# Mutating a nanobody against ribosomal protein eL13

The target was large ribosomal subunit protein eL13 from the TACK group.

Target sequence: MEPPKAIVKKPRLVKLGPVDPGVRRGRGFSLGELAEAGLDAKKARKLGLHVDTRRRTVHPWNVEALKKYIERLREAGVEV

Starting nanobody, numbered sequentially along the chain: EVQLVESGGGVVQPGGSLRLSCAASGFTFSDYQMYWYRQAAGIERELIASIVPVGFPFYVDSVKGRFTISRDNSENTMYLQMNSLRAEDTGLYYCAKERGDYDDPGPSYDQDDLVWGQGTLVTVSS

A model of the two together, with the target as the first chain:
Amino acid sequence: MEPPKAIVKKPRLVKLGPVDPGVRRGRGFSLGELAEAGLDAKKARKLGLHVDTRRRTVHPWNVEALKKYIERLREAGVEV
Amino acid sequence: EVQLVESGGGVVQPGGSLRLSCAASGFTFSDYQMYWYRQAAGIERELIASIVPVGFPFYVDSVKGRFTISRDNSENTMYLQMNSLRAEDTGLYYCAKERGDYDDPGPSYDQDDLVWGQGTLVTVSS
Repeated sequence: MEPPKAIVKKPRLVKLGPVDPGVRRGRGFSLGELAEAGLDAKKARKLGLHVDTRRRTVHPWNVEALKKYIERLREAGVEV
Repeated sequence: EVQLVESGGGVVQPGGSLRLSCAASGFTFSDYQMYWYRQAAGIERELIASIVPVGFPFYVDSVKGRFTISRDNSENTMYLQMNSLRAEDTGLYYCAKERGDYDDPGPSYDQDDLVWGQGTLVTVSS
């Protein structure tokens, strides 16, 4: 519906040991995530997507969200 | 300095139409997603529509089919055409700009903060 937001893992705290700290909303999609969806940073920003050039991770849930969004835009006639 | 100035509000009967404008200055308008929110008395502001830089619109269900958001990047202006107005549409209508500072190196950043205009009042009353 709205442009998707990047979801990232929270920092792992030493005090918590192996406990999965969960996820949070990140500042933006990594360049790798965008590239897997066929986007560069400039095009992504024009589509309302936030870019975080300092993230180096590629999360499959973020790539999936990007691909679904792009599909919706193409079905609506937006050139991606 | 970023400025957003809404206009076009007024008093209209149910079933009527109004067109709101948001004049923007102090930033590169064509680079940013823009939003319309509204606020009825005693209620939190609610998103009603948004438009990404490329011009593709998004609407909440309560206004879909009745309201049309648009932008004119050459005039630095966003519009909201409101048709088939209802008493429930009464409220203060705000233009908002997304915060564009996503490369800030600080701690985890809350992306919900927006830059707001002053609002324009829409009253739908018989």

All structures and binding outcomes here were computed, and none was checked by experiment.

## Trial 1: V52P

V52P, in CDR2, was predicted to weaken binding greatly. The binder's Val52 had rested against target Pro3, Leu47 and Gly48, and the variant had no reliable bound pose. Proline restricts the backbone and removes its amide hydrogen, which may have distorted the loop. The starting design remained the reference.

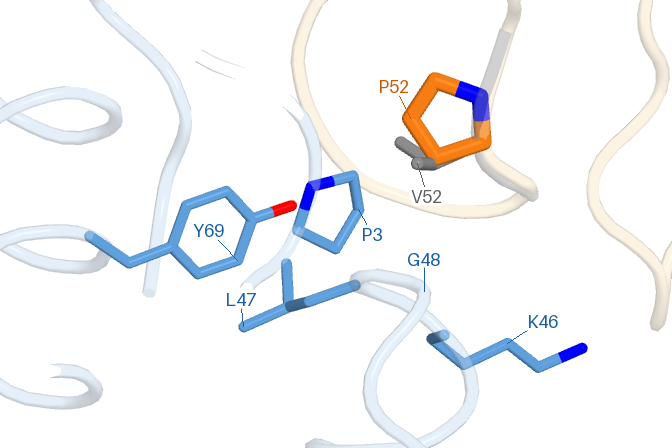
V52P overlaid on the earlier pose near target Pro3, Leu47 and Gly48, with the old side chain gray, the new one orange and target residues blue. The close-ups each come from a single predicted structure, whose polar contacts are dashed; the text goes by what most predictions agree on, which may be fewer bonds.

## Trial 2: P53N/D104E

The P53N/D104E variant was expected to be a much weaker binder. In the reference, CDR2 Pro53 lay against target Lys46, and the backbone of CDR3 Asp104 hydrogen-bonded to target Arg27. The variant could not be placed with confidence. Losing proline's rigidity was a plausible cause, but this trial could not separate the mutations.

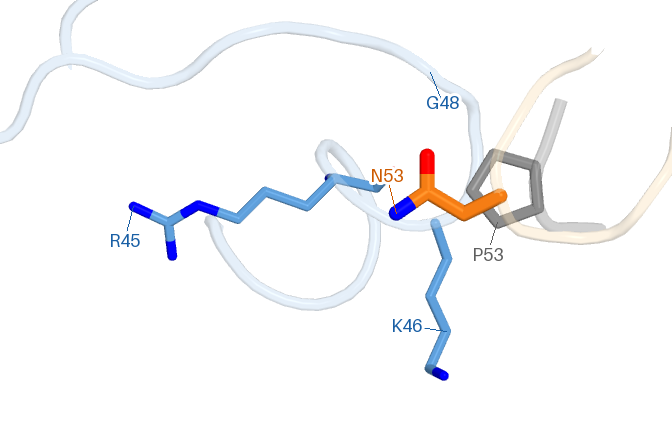
P53N beside target Arg45, Lys46 and Gly48.

## Trial 3: F58H/S108G

Together, F58H and S108G were predicted to destabilize the complex severely, leaving no credible pose. CDR2 Phe58 had packed against target Met1, Glu2, Pro3 and Tyr69, while CDR3 Ser108 only grazed target Arg24 and Arg27. The smaller, more polar histidine may have covered its patch poorly, or glycine may have loosened CDR3.

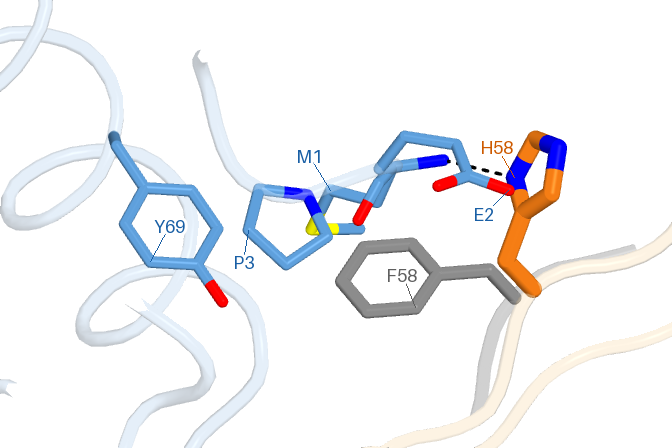
F58H with target Met1, Glu2, Pro3 and Tyr69.

## Trial 4: Q33N/S50T

With Q33N/S50T, the nanobody was predicted to bind better. CDR1 Gln33 had hydrogen-bonded to target Glu2 and touched Pro3. The shorter Asn33 instead sat against target Gly48 and hydrogen-bonded to its backbone, which glycine leaves accessible. In CDR2, Thr50 kept the hydrogen bond that serine had made to target Glu2. Either mutation could have supplied the gain, and both entered the reference.

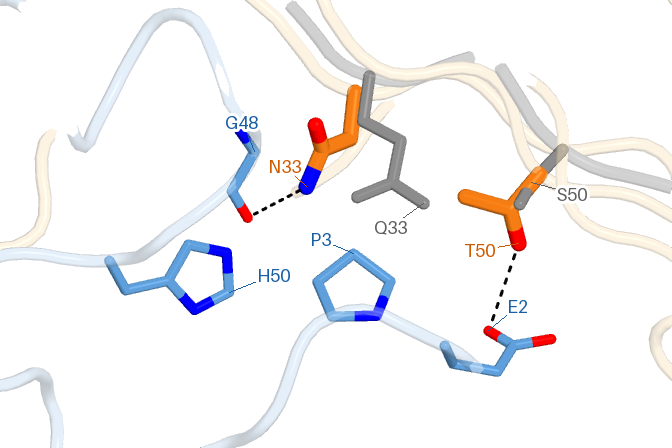
Q33N/S50T among target Glu2, Pro3, Gly48 and His50.

## Trial 5: Y102T

Y102T, in CDR3, left predicted binding about the same and was not kept. Tyr102 had only brushed target His50 and Val51, and threonine made similarly faint contact with target Arg45 and Val51. The aromatic ring apparently contributed little in this reference.

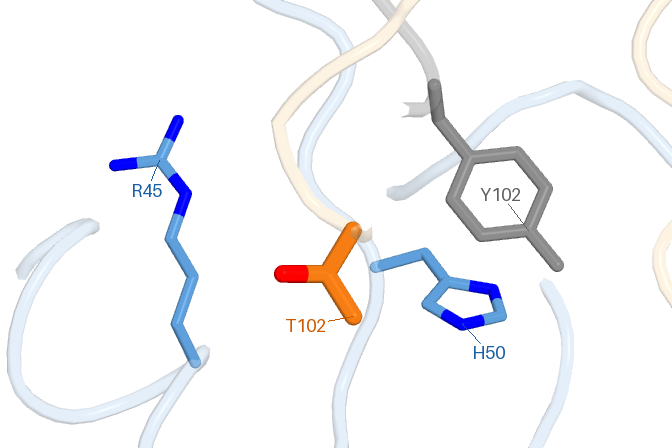
Y102T near target Arg45 and His50, with the old binder overlaid on the new pose.

## Trial 6: V54T

A much weaker binder was expected from V54T, in CDR2. Val54 had leaned on target Lys46 and shared a backbone-to-backbone hydrogen bond with it. No dependable pose emerged for the variant. Threonine is nearly valine's shape but replaces a methyl with a hydroxyl, which suggested that nonpolar character mattered here.

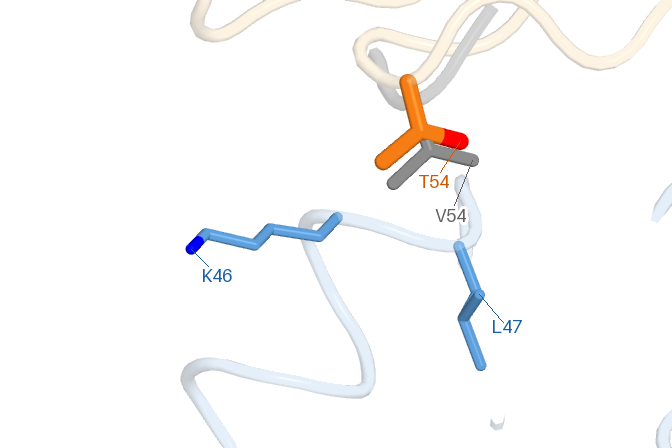
V54T superimposed on the earlier pose beside target Lys46 and Leu47.

## Trial 7: P53W

P53W was predicted to weaken binding sharply. The binder's compact Pro53 had fitted against Lys46 in a target helix, and the tryptophan variant found no convincing placement. The large indole may have been hard to accommodate, although losing proline's backbone constraint could have been enough.

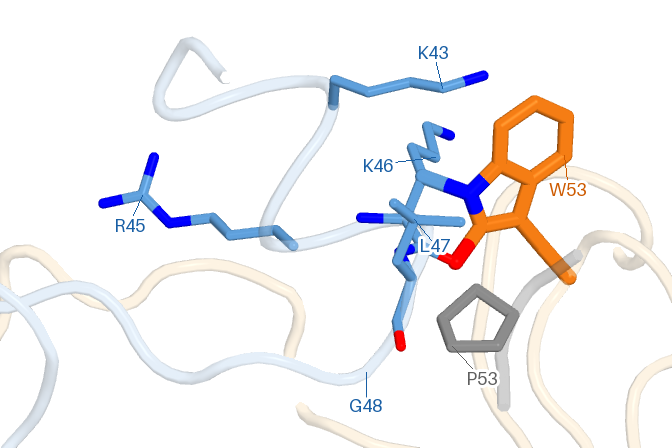
P53W near target Lys43, Arg45, Lys46 and Leu47.

## Trial 8: V52N

The nanobody carrying V52N was predicted to bind far worse, and its position on the target became uncertain. Val52 had covered the largely nonpolar surface of target Pro3, Leu47 and Gly48. Burying an amide there probably meant shedding water without finding adequate hydrogen-bond partners.

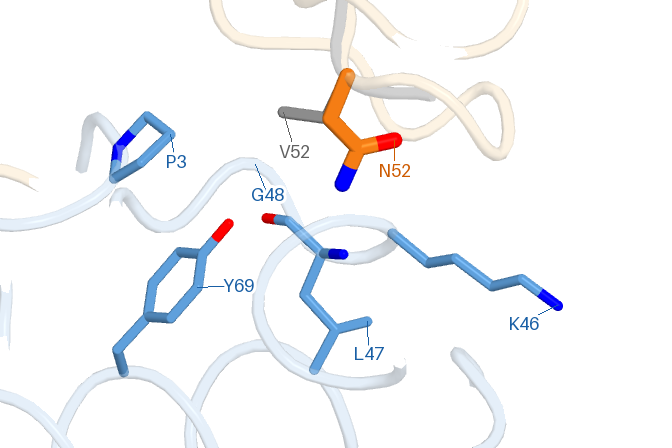
V52N laid over the earlier pose near target Pro3, Leu47 and Gly48.

## Trial 9: V52I

V52I was predicted to strengthen binding and joined the reference. Isoleucine kept valine's packing against target Leu47 and Gly48, though not Pro3 in this model. Contacts also appeared in CDR3: Glu98 packed against target His50, Asp101 formed a salt bridge with target Arg45, and the Asp104 backbone hydrogen-bonded to target Arg54. A slightly larger, still β-branched hydrophobe may have seated the whole nanobody more favorably.

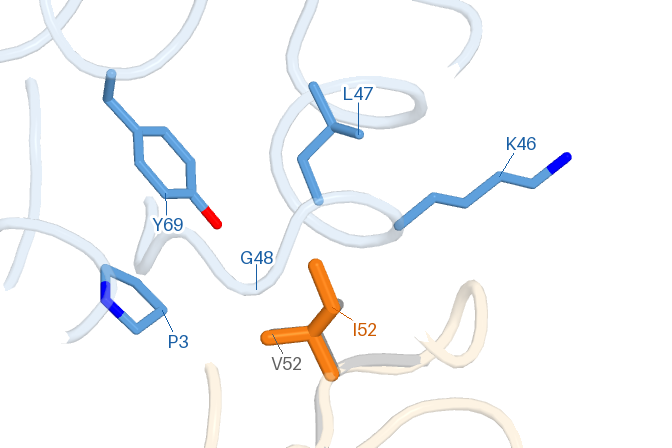
V52I with target Pro3, Lys46, Leu47, Gly48 and Tyr69.

## Trial 10: Y35H

Y35H, in CDR1, was predicted to stabilize the complex and was carried forward. Tyr35 had only skimmed target Glu2 and Lys5, and histidine made no persistent target contact. Elsewhere, the binder's Arg99 gained a backbone hydrogen bond to target His50 and its Asp101 settled against target Val51, while its Asp104 lost the bond to target Arg54. The benefit was probably indirect, perhaps because a smaller ring left CDR3 more room.

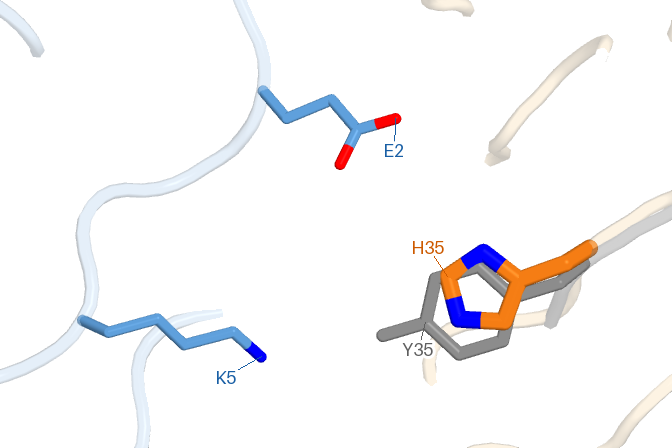
Y35H with target Glu2 and Lys5.

## Trial 11: N33D/D101N

N33D/D101N was expected to give a far weaker binder, and no trustworthy pose was found. Asn33 had hydrogen-bonded to the backbone of target Gly48, and Asp101 had paired with target Arg45. An aspartate side chain normally cannot donate a hydrogen bond, and asparagine cannot form a salt bridge, so either swap could have been costly despite preserving size.

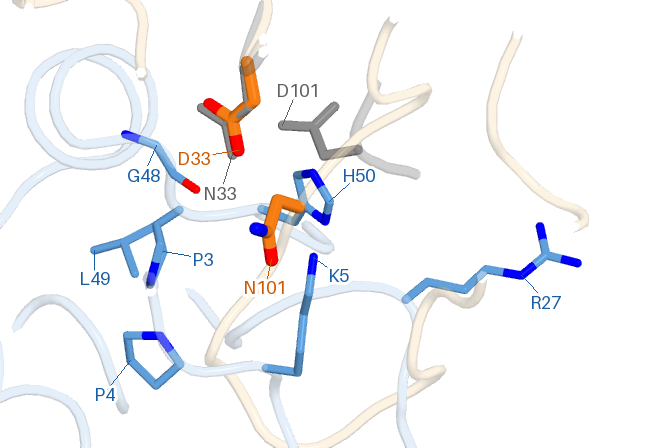
N33D/D101N overlaid on the earlier pose, with target residues including Pro3, Arg27, Gly48 and His50.

## Trial 12: P53L

For P53L, the prediction was much worse binding. Leucine could in principle have replaced proline's nonpolar contact with target Lys46, yet the variant had no well-defined pose. Hydrophobicity alone therefore seemed insufficient, pointing to a role for proline in shaping CDR2.

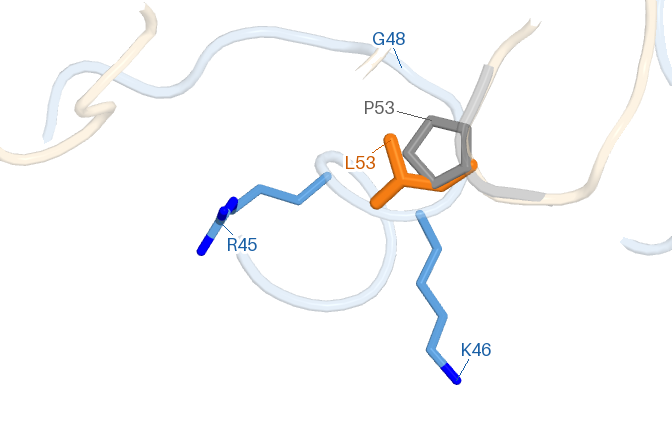
P53L next to target Arg45, Lys46 and Gly48.

## Trial 13: P53T

P53T was predicted to destabilize the complex greatly. Like proline, threonine packed against target Lys46, and it added a hydrogen bond to that residue's backbone, but the pose shifted. Binder Asn33 left target Gly48 for the backbone of Arg45, and binder Ile52 lost the contact with target Pro3 that it had in this reference.

A new salt bridge from binder Asp31 to target Lys46 and packing of binder Val54 against target Val78 did not compensate. Proline probably helped hold a loop geometry worth more than the added contacts.

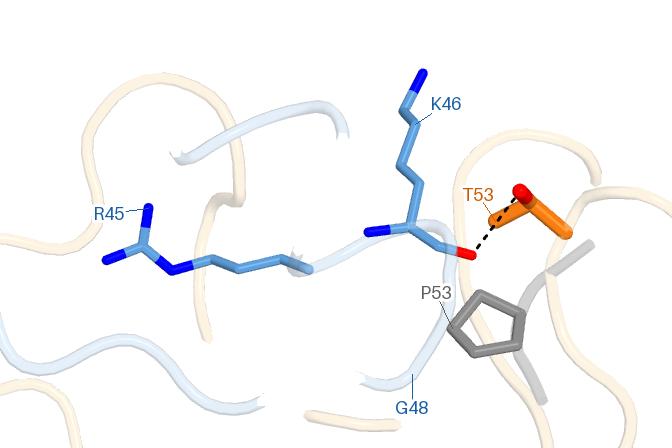
P53T alongside target Arg45, Lys46 and Gly48.

## Trial 14: V54E/D101E

The double mutant V54E/D101E was predicted to bind far worse and could not be positioned reliably. Val54 had lain against target Lys46, while Asp101 paired with target Arg45 and touched Val51. Glutamate might seem suited to both basic partners, but position 54 may have needed a nonpolar side chain, as V54T suggested. Extra length at position 101 could also have spoiled the salt bridge.

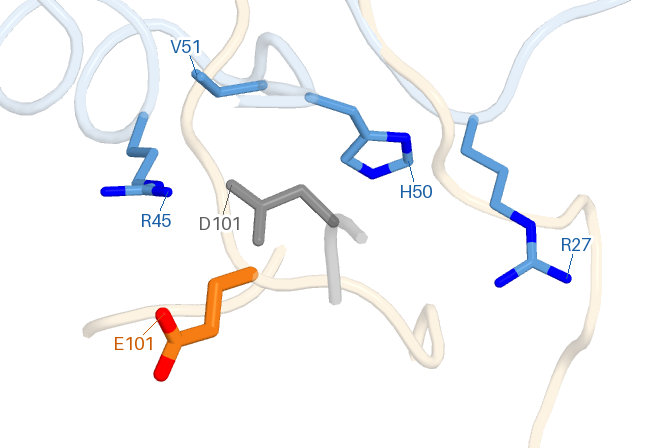
D101E superimposed on the earlier pose near target Arg27, Arg45, His50 and Val51.

## Trial 15: F58W

F58W was predicted to weaken binding. Tryptophan retained phenylalanine's contacts with target Met1 and Glu2 but lost those with Pro3 and Tyr69. The larger ring apparently fitted less well where the target's N-terminus met the helix carrying Tyr69.

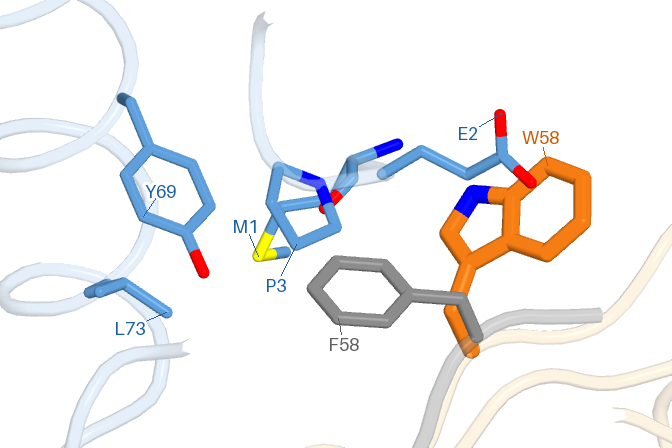
F58W among target Met1, Glu2, Pro3, Tyr69 and Leu73.

## Trial 16: T50S/F56H

The T50S/F56H variant was expected to bind about as well as the reference, which stayed unchanged. Serine preserved the hydrogen bond to target Glu2. In CDR2, His56 kept phenylalanine's packing against target Leu73 and Val78 but lost Ala76, while binder Tyr109 gained contact with target Arg27. A small hydroxyl side chain and a flat ring seemed sufficient at these positions, at least in combination.

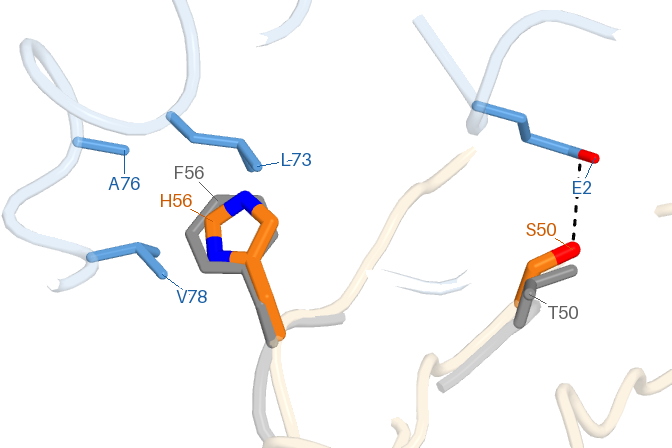
T50S/F56H with target Glu2, Leu73, Ala76 and Val78.

## Trial 17: E98F

E98F, in CDR3, made little difference to predicted binding and was not adopted. Phenylalanine still packed against target His50 but gave up glutamate's hydrogen bond to it and the salt bridge with target Lys5. Binder Arg99 also lost its bond to target His50, and binder Asp101 let go of target Arg45 and Val51.

In exchange, binder Tyr102 and Pro107 packed against target His50 and Arg27, respectively, and binder Pro105 made a backbone hydrogen bond to target Thr53. The gains and losses appeared to cancel.

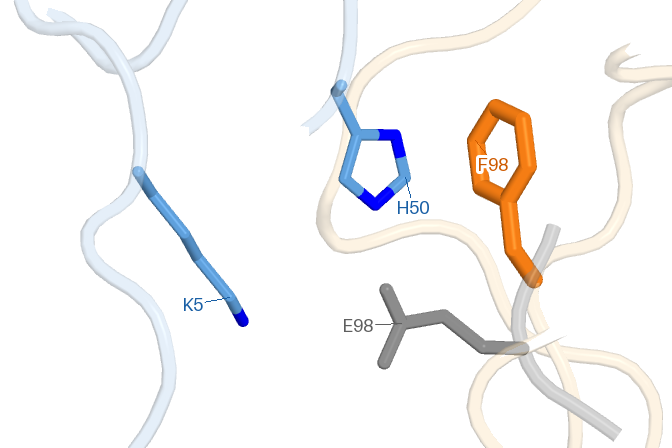
E98F beside target Lys5 and His50.

## Trial 18: D104E

Predicted binding was essentially unchanged by D104E, so the reference was retained. Neither acidic side chain held a lasting target contact, although binder Tyr109 gained packing against target Arg27. This tolerance pointed toward P53N as the problem in trial 2, with the caveat that Asp104 had contacted the target in that earlier background.

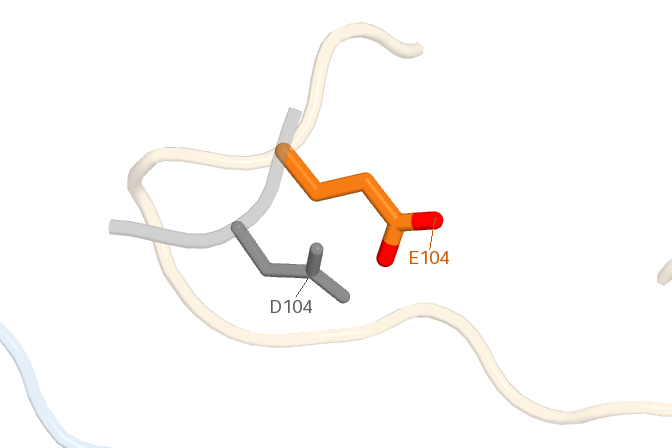
D104E, with no target residue close enough to be drawn.

## The best design

The best design was the reference from trial 10, carrying Q33N/Y35H/S50T/V52I. It was predicted to bind far better than the starting nanobody, with moderate confidence in the modelled interface.

Final sequence: EVQLVESGGGVVQPGGSLRLSCAASGFTFSDYNMHWYRQAAGIERELIATIIPVGFPFYVDSVKGRFTISRDNSENTMYLQMNSLRAEDTGLYYCAKERGDYDDPGPSYDQDDLVWGQGTLVTVSS

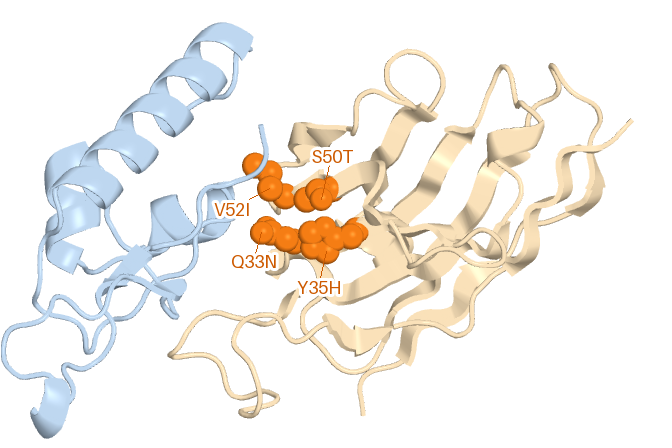
The final complex, with the target pale blue, the binder pale orange and side chains that differ from the start as orange spheres.

## What this target wants from a binder

The predictions favored a closely fitted, mostly nonpolar CDR2. Binder position 52 did best with isoleucine against target Pro3, Leu47 and Gly48. Binder Pro53 and Val54 held target Lys46, and Phe58 covered the target's N-terminus and Tyr69. A ring at binder position 56 lay against target Leu73 and Val78.

Around that core, the favored polar contacts joined binder Asn33 to the backbone of target Gly48, a hydroxyl at binder position 50 to target Glu2, and binder Asp101 to target Arg45. Binder Glu98 and Asp112 paired with target Lys5 and Arg25, respectively, although Glu98 was replaceable and Asp112 was never varied. Histidine was preferred to tyrosine at binder position 35, while positions 102 and 104 tolerated the changes tried.

The predictions argued against replacing binder Pro53, putting proline or asparagine at 52, making 54 polar, enlarging Phe58 to tryptophan, or swapping the amide and acid at 33 and 101. They favored modest adjustments in size that kept CDR2's shape and nonpolar packing intact.